# Mutating a minibinder against the tail terminator

The target is the tail terminator.

Target sequence: MSTPAEEGYNTRLITGVGQLLDDEGIGVFATTGTYAADAWAVFIGLTPDQPDRAITLMTYPVEDTDLTSMITGLQVRFRGQRDPREVENTSDAVYNLLHMREHYRLNDVPVNLSWRQSGAWMGQDQNQRIERVENFYLRTERESPHLKL

Starting binder: DEERRRKLRRIIRQIKRAIREVRRLIPGKPDPSDDITIDESSMPAIPPNVDDISGFVRSVLELAELVDNKREAQVLLRLLKKMLREVKRRLRQ

All structures and binding outcomes here come from computational prediction, not from measurement.

## D68E

Q: What does D68E do in a binder loop?

A: Predicted affinity is essentially unchanged. Both side chains are acidic, and neither keeps steady contact with the target. The starting design remains the baseline.

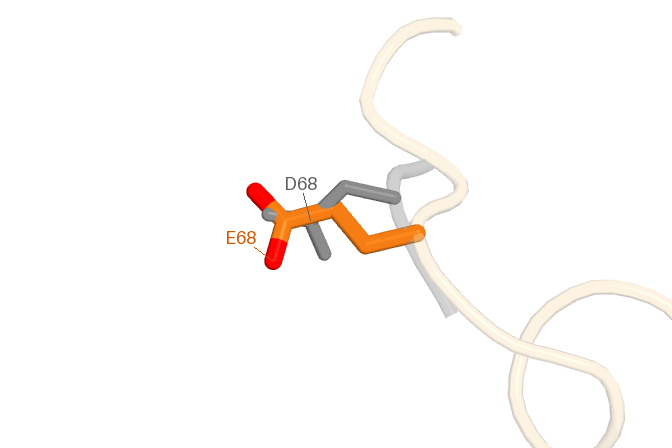
D68E, with no target residue near enough to draw; close-ups show old side chains gray, new ones orange and target residues blue. The close-ups each come from a single predicted structure, whose polar contacts are dashed; a bond that most other predictions lack is treated as absent in the text.

## F56K

Q: How does F56K fare in the binder's second helix?

A: Computed binding drops sharply, and the baseline stays. F56 lies against the target's M58, Y60 and Q75, while the lysine variant has no reliable placement. This largely nonpolar patch probably accommodates a charge poorly.

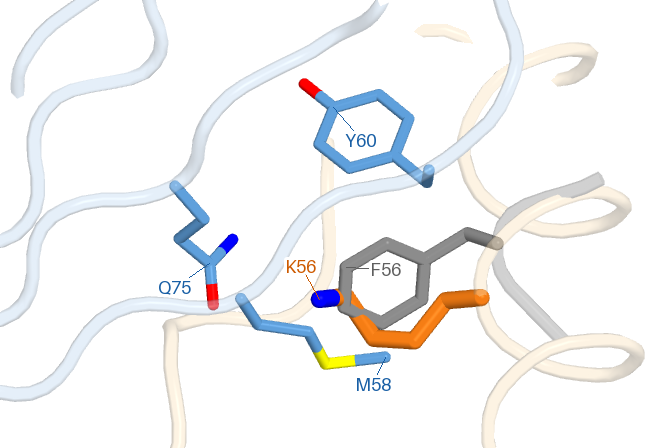
F56K laid onto the earlier pose, with target M58, Y60 and Q75.

## S41L+L63M

Q: What follows from S41L+L63M?

A: Predicted affinity holds level, so neither mutation is kept. Binder S41 hydrogen-bonds to target R79, whereas leucine only grazes T47 and E131. Binder M63 meets target G45 as leucine did. Binder D39 loses its salt bridge to R79 but also moves away from the like-charged D49 and D125, perhaps an even trade.

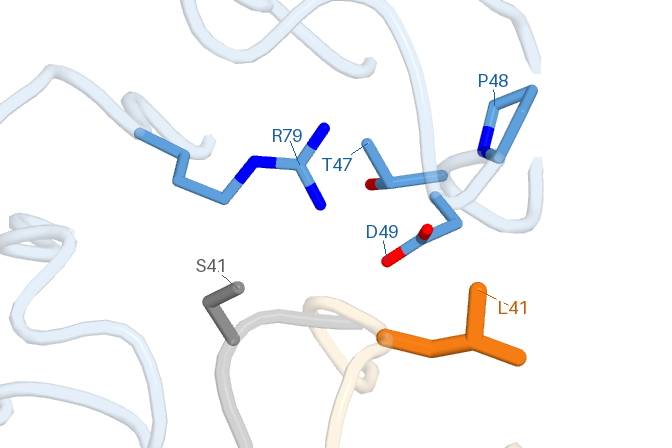
S41L, with the old binder laid onto the new pose near target T47, D49 and R79.

## P44L+D52S

Q: What happens with P44L+D52S?

A: Computed binding falls steeply, and the pair is dropped. In the baseline, P44 rests on target L46, M58 and R77, while D52 touches Y60 and V62 and hydrogen-bonds to Y137. The variant cannot be docked with confidence, and this step does not separate the mutations.

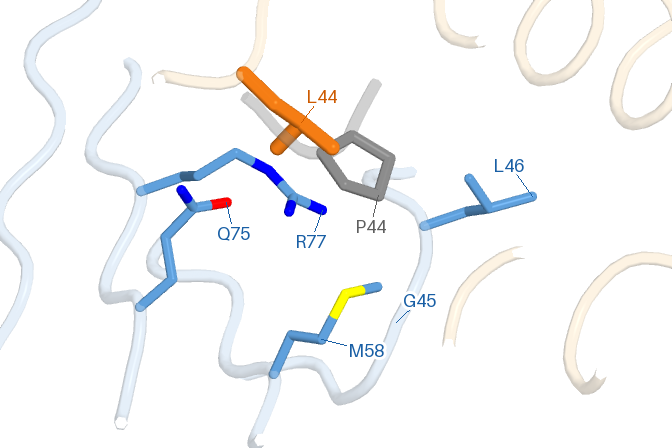
P44L with target L46, M58 and R77.

## F56R

Q: What is the effect of F56R?

A: Predicted affinity decreases greatly, leaving the baseline in place. As with lysine, no dependable complex emerges. The target surface at M58, Y60 and Q75 seems to disfavor a positive side chain.

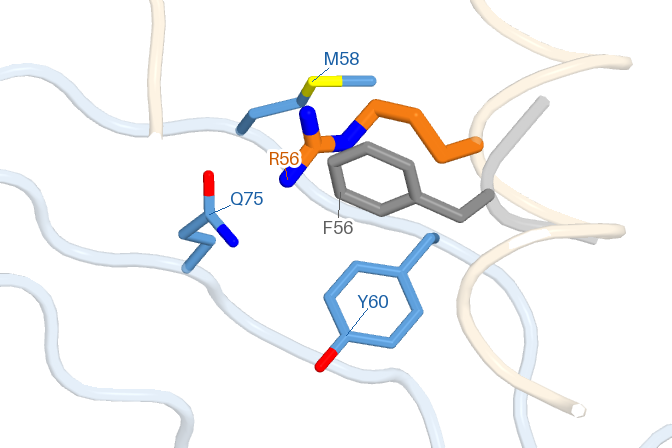
F56R laid onto the earlier pose, with target M58, Y60 and Q75.

## P44L+F56I

Q: Where does P44L+F56I lead?

A: Computed binding is about the same, and the baseline stays. Binder L44 retains only target M58, and I56 keeps M58 and Y60 but not Q75. Elsewhere, binder E72 and L76 reach target L46, while P47 and V60 lose their contacts. Tolerance of P44L here casts suspicion on D52S in the earlier pair, without proving it responsible.

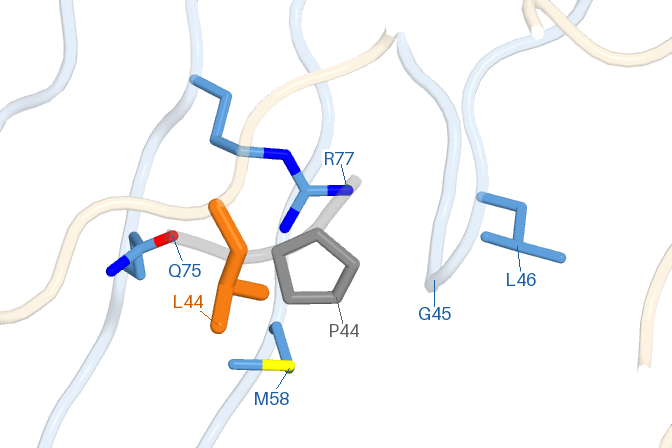
P44L with target L46, M58 and R77.

## F56L

Q: What about F56L?

A: Predicted affinity shows no real change, so F56 stays. Leucine still covers target M58 and Y60, though not Q75. Binder S42 gains backbone hydrogen bonds to target T47 and R77 as D39 loses its bridge to R79. Position 56 appears to need hydrophobicity more than an aromatic ring.

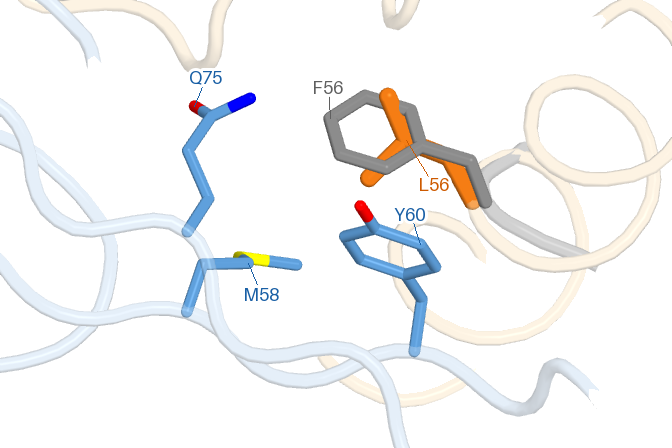
F56L with target M58, Y60 and Q75.

## P48K

Q: How does the binder respond to P48K?

A: Computed binding goes far down, and proline is retained. P48 sits against target S118, whereas lysine only brushes A120. Proline restricts the backbone, so replacing it may loosen the binding loop as well as remove a contact.

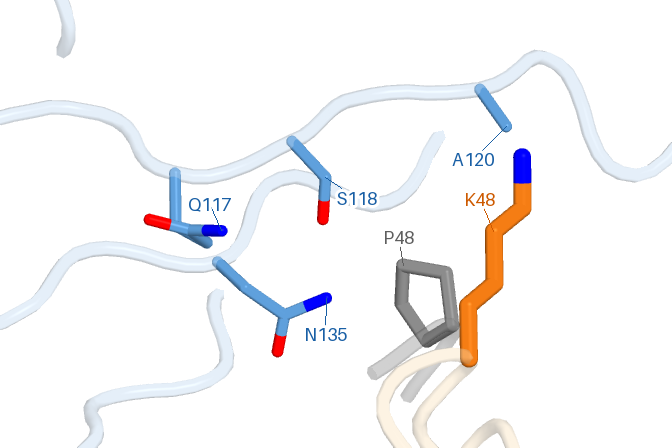
P48K with target S118 and A120.

## G55A

Q: What does G55A do in the second helix?

A: Predicted affinity decreases sharply, so the baseline stands. Binder G55 only skims target Y60 and P61, and the alanine variant has no trustworthy pose. Even a methyl group may disturb the helix's close approach.

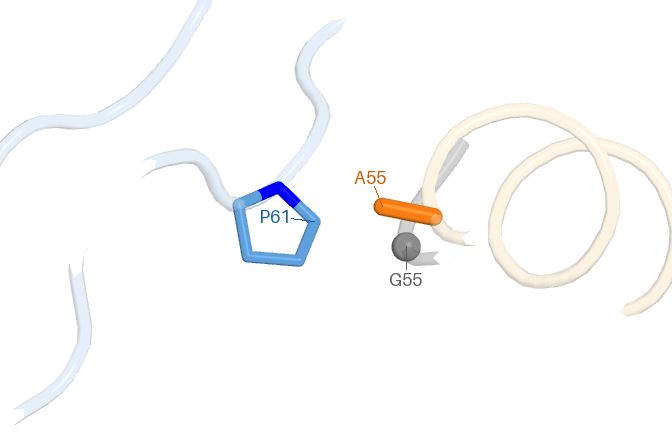
G55A with target P61.

## I38L+S41N

Q: What comes of I38L+S41N?

A: Predicted affinity increases, and this becomes the baseline. Binder I38 has no stable contact, but leucine reaches target L46, a natural hydrophobic pairing. N41 lies against target D125, giving up serine's contacts with R79 and E131, and binder S42 gains a hydrogen bond to E131. Either mutation, or both, could account for the gain.

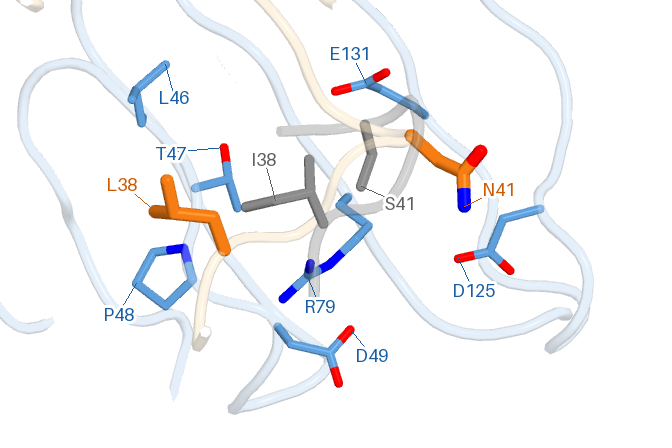
I38L+S41N with target L46, R79, D125 and E131.

## K82F

Q: How does K82F fare in the binder's third helix?

A: Computed binding plunges, and the mutation is discarded. K82 has no lasting contact with the target, yet the variant cannot be placed reliably. The contacts do not explain this result.

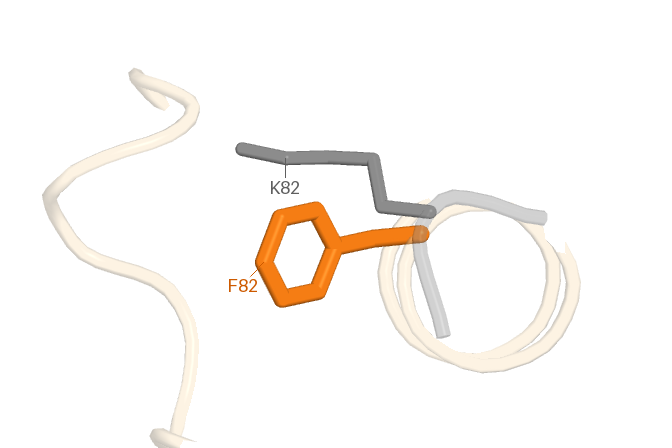
K82F, with no target residue near enough to draw.

## D39R+D52F

Q: What happens with D39R+D52F?

A: Predicted affinity falls a long way, so both aspartates stay. Binder D39 forms salt bridges with target R79 and R129, which an arginine would be expected to repel. Phenylalanine cannot reproduce D52's hydrogen bond to target Y137. With no credible pose and both changed together, neither can be singled out.

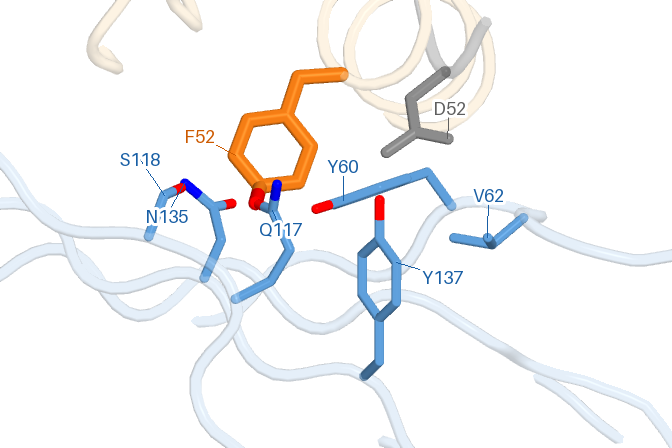
D52F with target Y60, V62 and Y137.

## D39L

Q: What does D39L do?

A: Computed binding goes down, and the baseline is kept. Leucine loses the salt bridges to target R79 and R129 and the backbone hydrogen bond to T47. Binder T37 also lets go of target D49, and L38 of L46. The aspartate likely anchors this stretch, despite the acidic D49 and D125 nearby on the target.

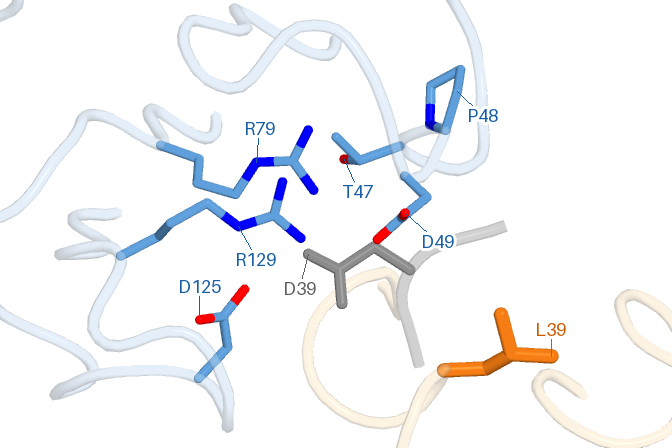
D39L with target T47, D49, R79 and R129.

## M43K

Q: What is the effect of M43K in the binding loop?

A: Computed binding goes up, and M43K joins the baseline. Methionine makes a backbone hydrogen bond to target R77. Lysine instead lies along target M122 and hydrogen-bonds to the backbone of Q124, plausibly a good use of its nonpolar stem and polar tip. The gain comes despite binder N41 leaving target D125 and S42 leaving T47.

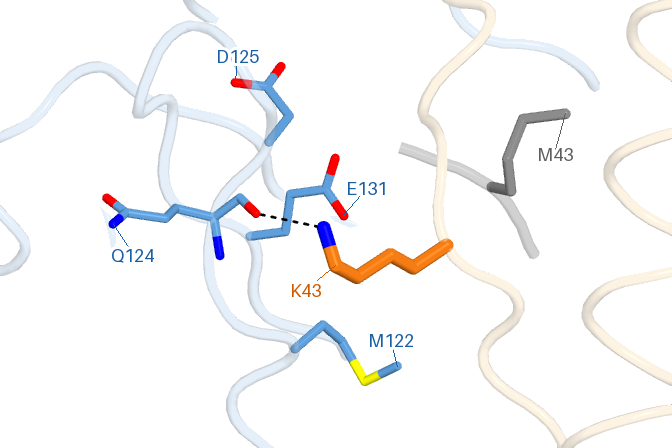
M43K, with the old binder laid onto the new pose near target M122 and Q124.

## L63M

Q: How does L63M fare alone?

A: Predicted affinity hardly moves, so leucine stays. Methionine keeps target G45 and trades L46 for M58, while binder E72 and L76 pick up L46. Either hydrophobic side chain seems adequate.

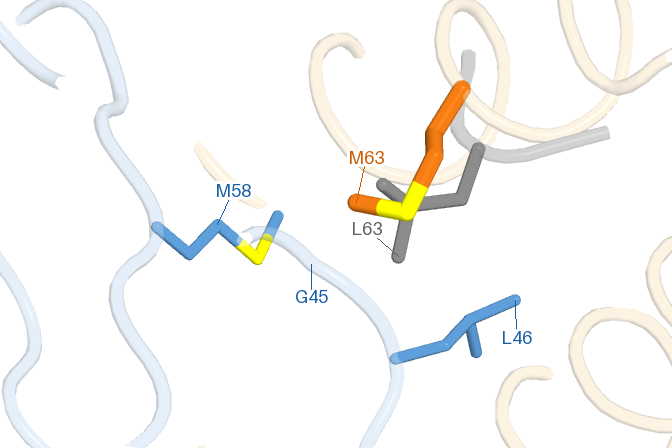
L63M with target G45, L46 and M58.

## L79W

Q: What does L79W bring to the third helix?

A: Computed binding stays about level, and the baseline stands. Tryptophan reaches target L46, which the smaller leucine does not steadily touch, but binder L63 loses that same partner. The bulk may simply redistribute the packing.

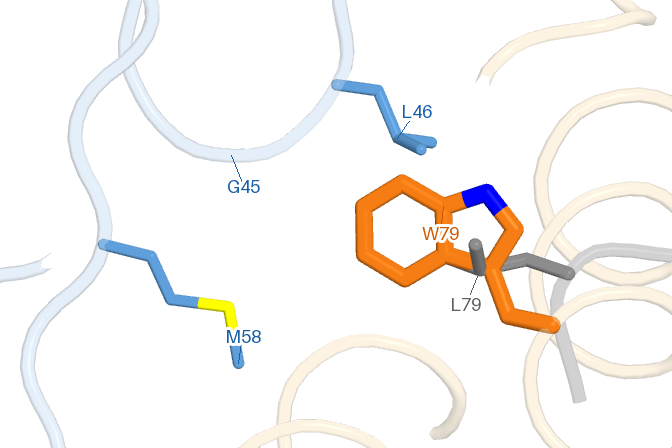
L79W with target G45, L46 and M58.

## G55A+F56I

Q: What follows from G55A+F56I?

A: Predicted affinity decreases greatly, and neither is kept. Binder A55 presses on target Y60 and P61, and I56 keeps M58 and Y60 but loses Q75. Binder P47, D52 and V60 lose contact with target Y60, V62 and M58, respectively. G55A is the likelier cause, since it sharply lowers computed binding alone in the starting design.

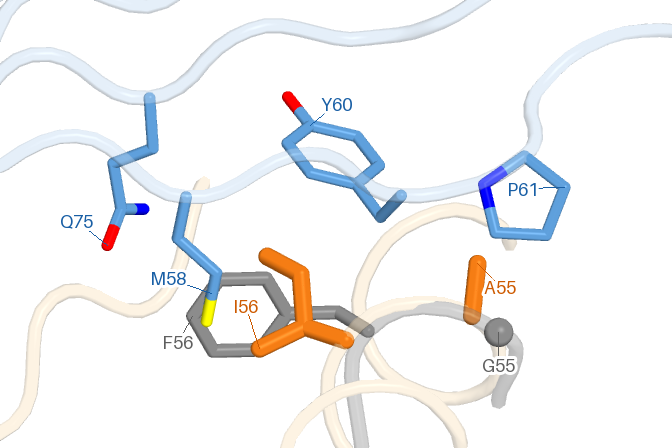
G55A+F56I with target M58, Y60, P61 and Q75.

## P27K+K43M

Q: Where does P27K+K43M lead?

A: Computed binding is roughly unchanged, so the baseline stays. Binder position 27 has no steady target contact either way. Restoring M43 exchanges target M122 and Q124 for the backbone hydrogen bond to R77. Binder N41 gains hydrogen bonds to target R79 and D125, while T37, L38 and D39 lose their hold on D49, L46 and T47, respectively. This tempers the case for K43, although P27K confounds the comparison.

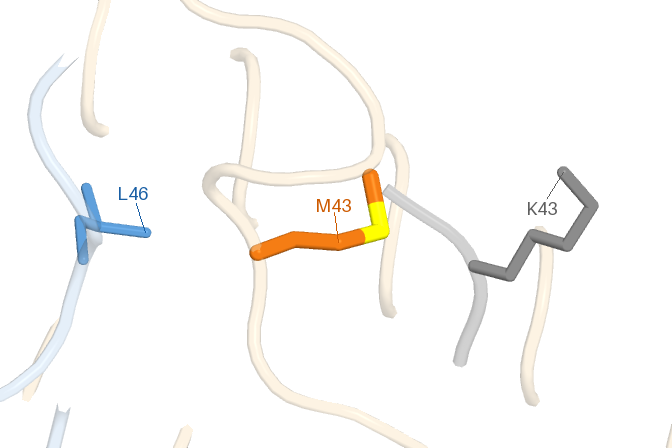
K43M, with the old binder laid onto the new pose near target L46.

## What the target wants

The best design carries I38L+S41N+M43K. Its modelled interface is confident, and its predicted affinity is far above the starting design's.

Final binder: DEERRRKLRRIIRQIKRAIREVRRLIPGKPDPSDDITLDENSKPAIPPNVDDISGFVRSVLELAELVDNKREAQVLLRLLKKMLREVKRRLRQ

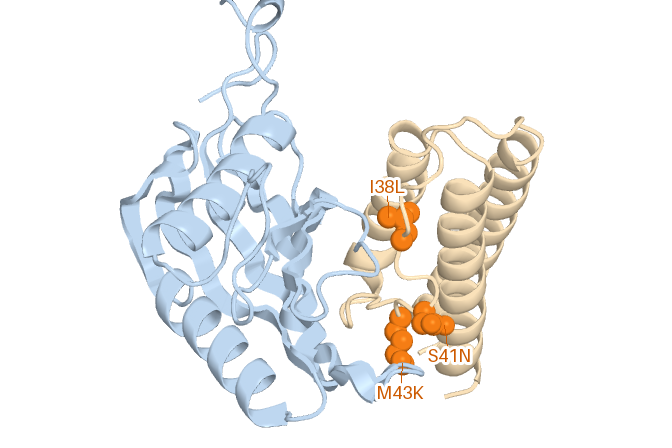
The final complex, with the target pale blue, the binder pale orange and side chains that differ from the start as orange spheres.

The predictions favor a binder helix lying close against the target's M58 and Y60. Position 56 needs a hydrophobic side chain, with phenylalanine and leucine both serving, and position 55 is best left as glycine. Leucine or methionine suits position 63. D52, hydrogen-bonded to target Y137, looks worth keeping, though it is never changed alone.

In the binding loop, they favor aspartate at 39 facing target R79 and R129, and proline at 48 against S118. L38, which meets target L46, is favored together with N41. K43, reaching target M122 and Q124, is a less certain preference.

They argue against a positive charge at 56, alanine at 55, lysine at 48, removing the acid at 39 and, for unexplained reasons, phenylalanine at 82. Extra bulk at binder position 79 brings no predicted gain.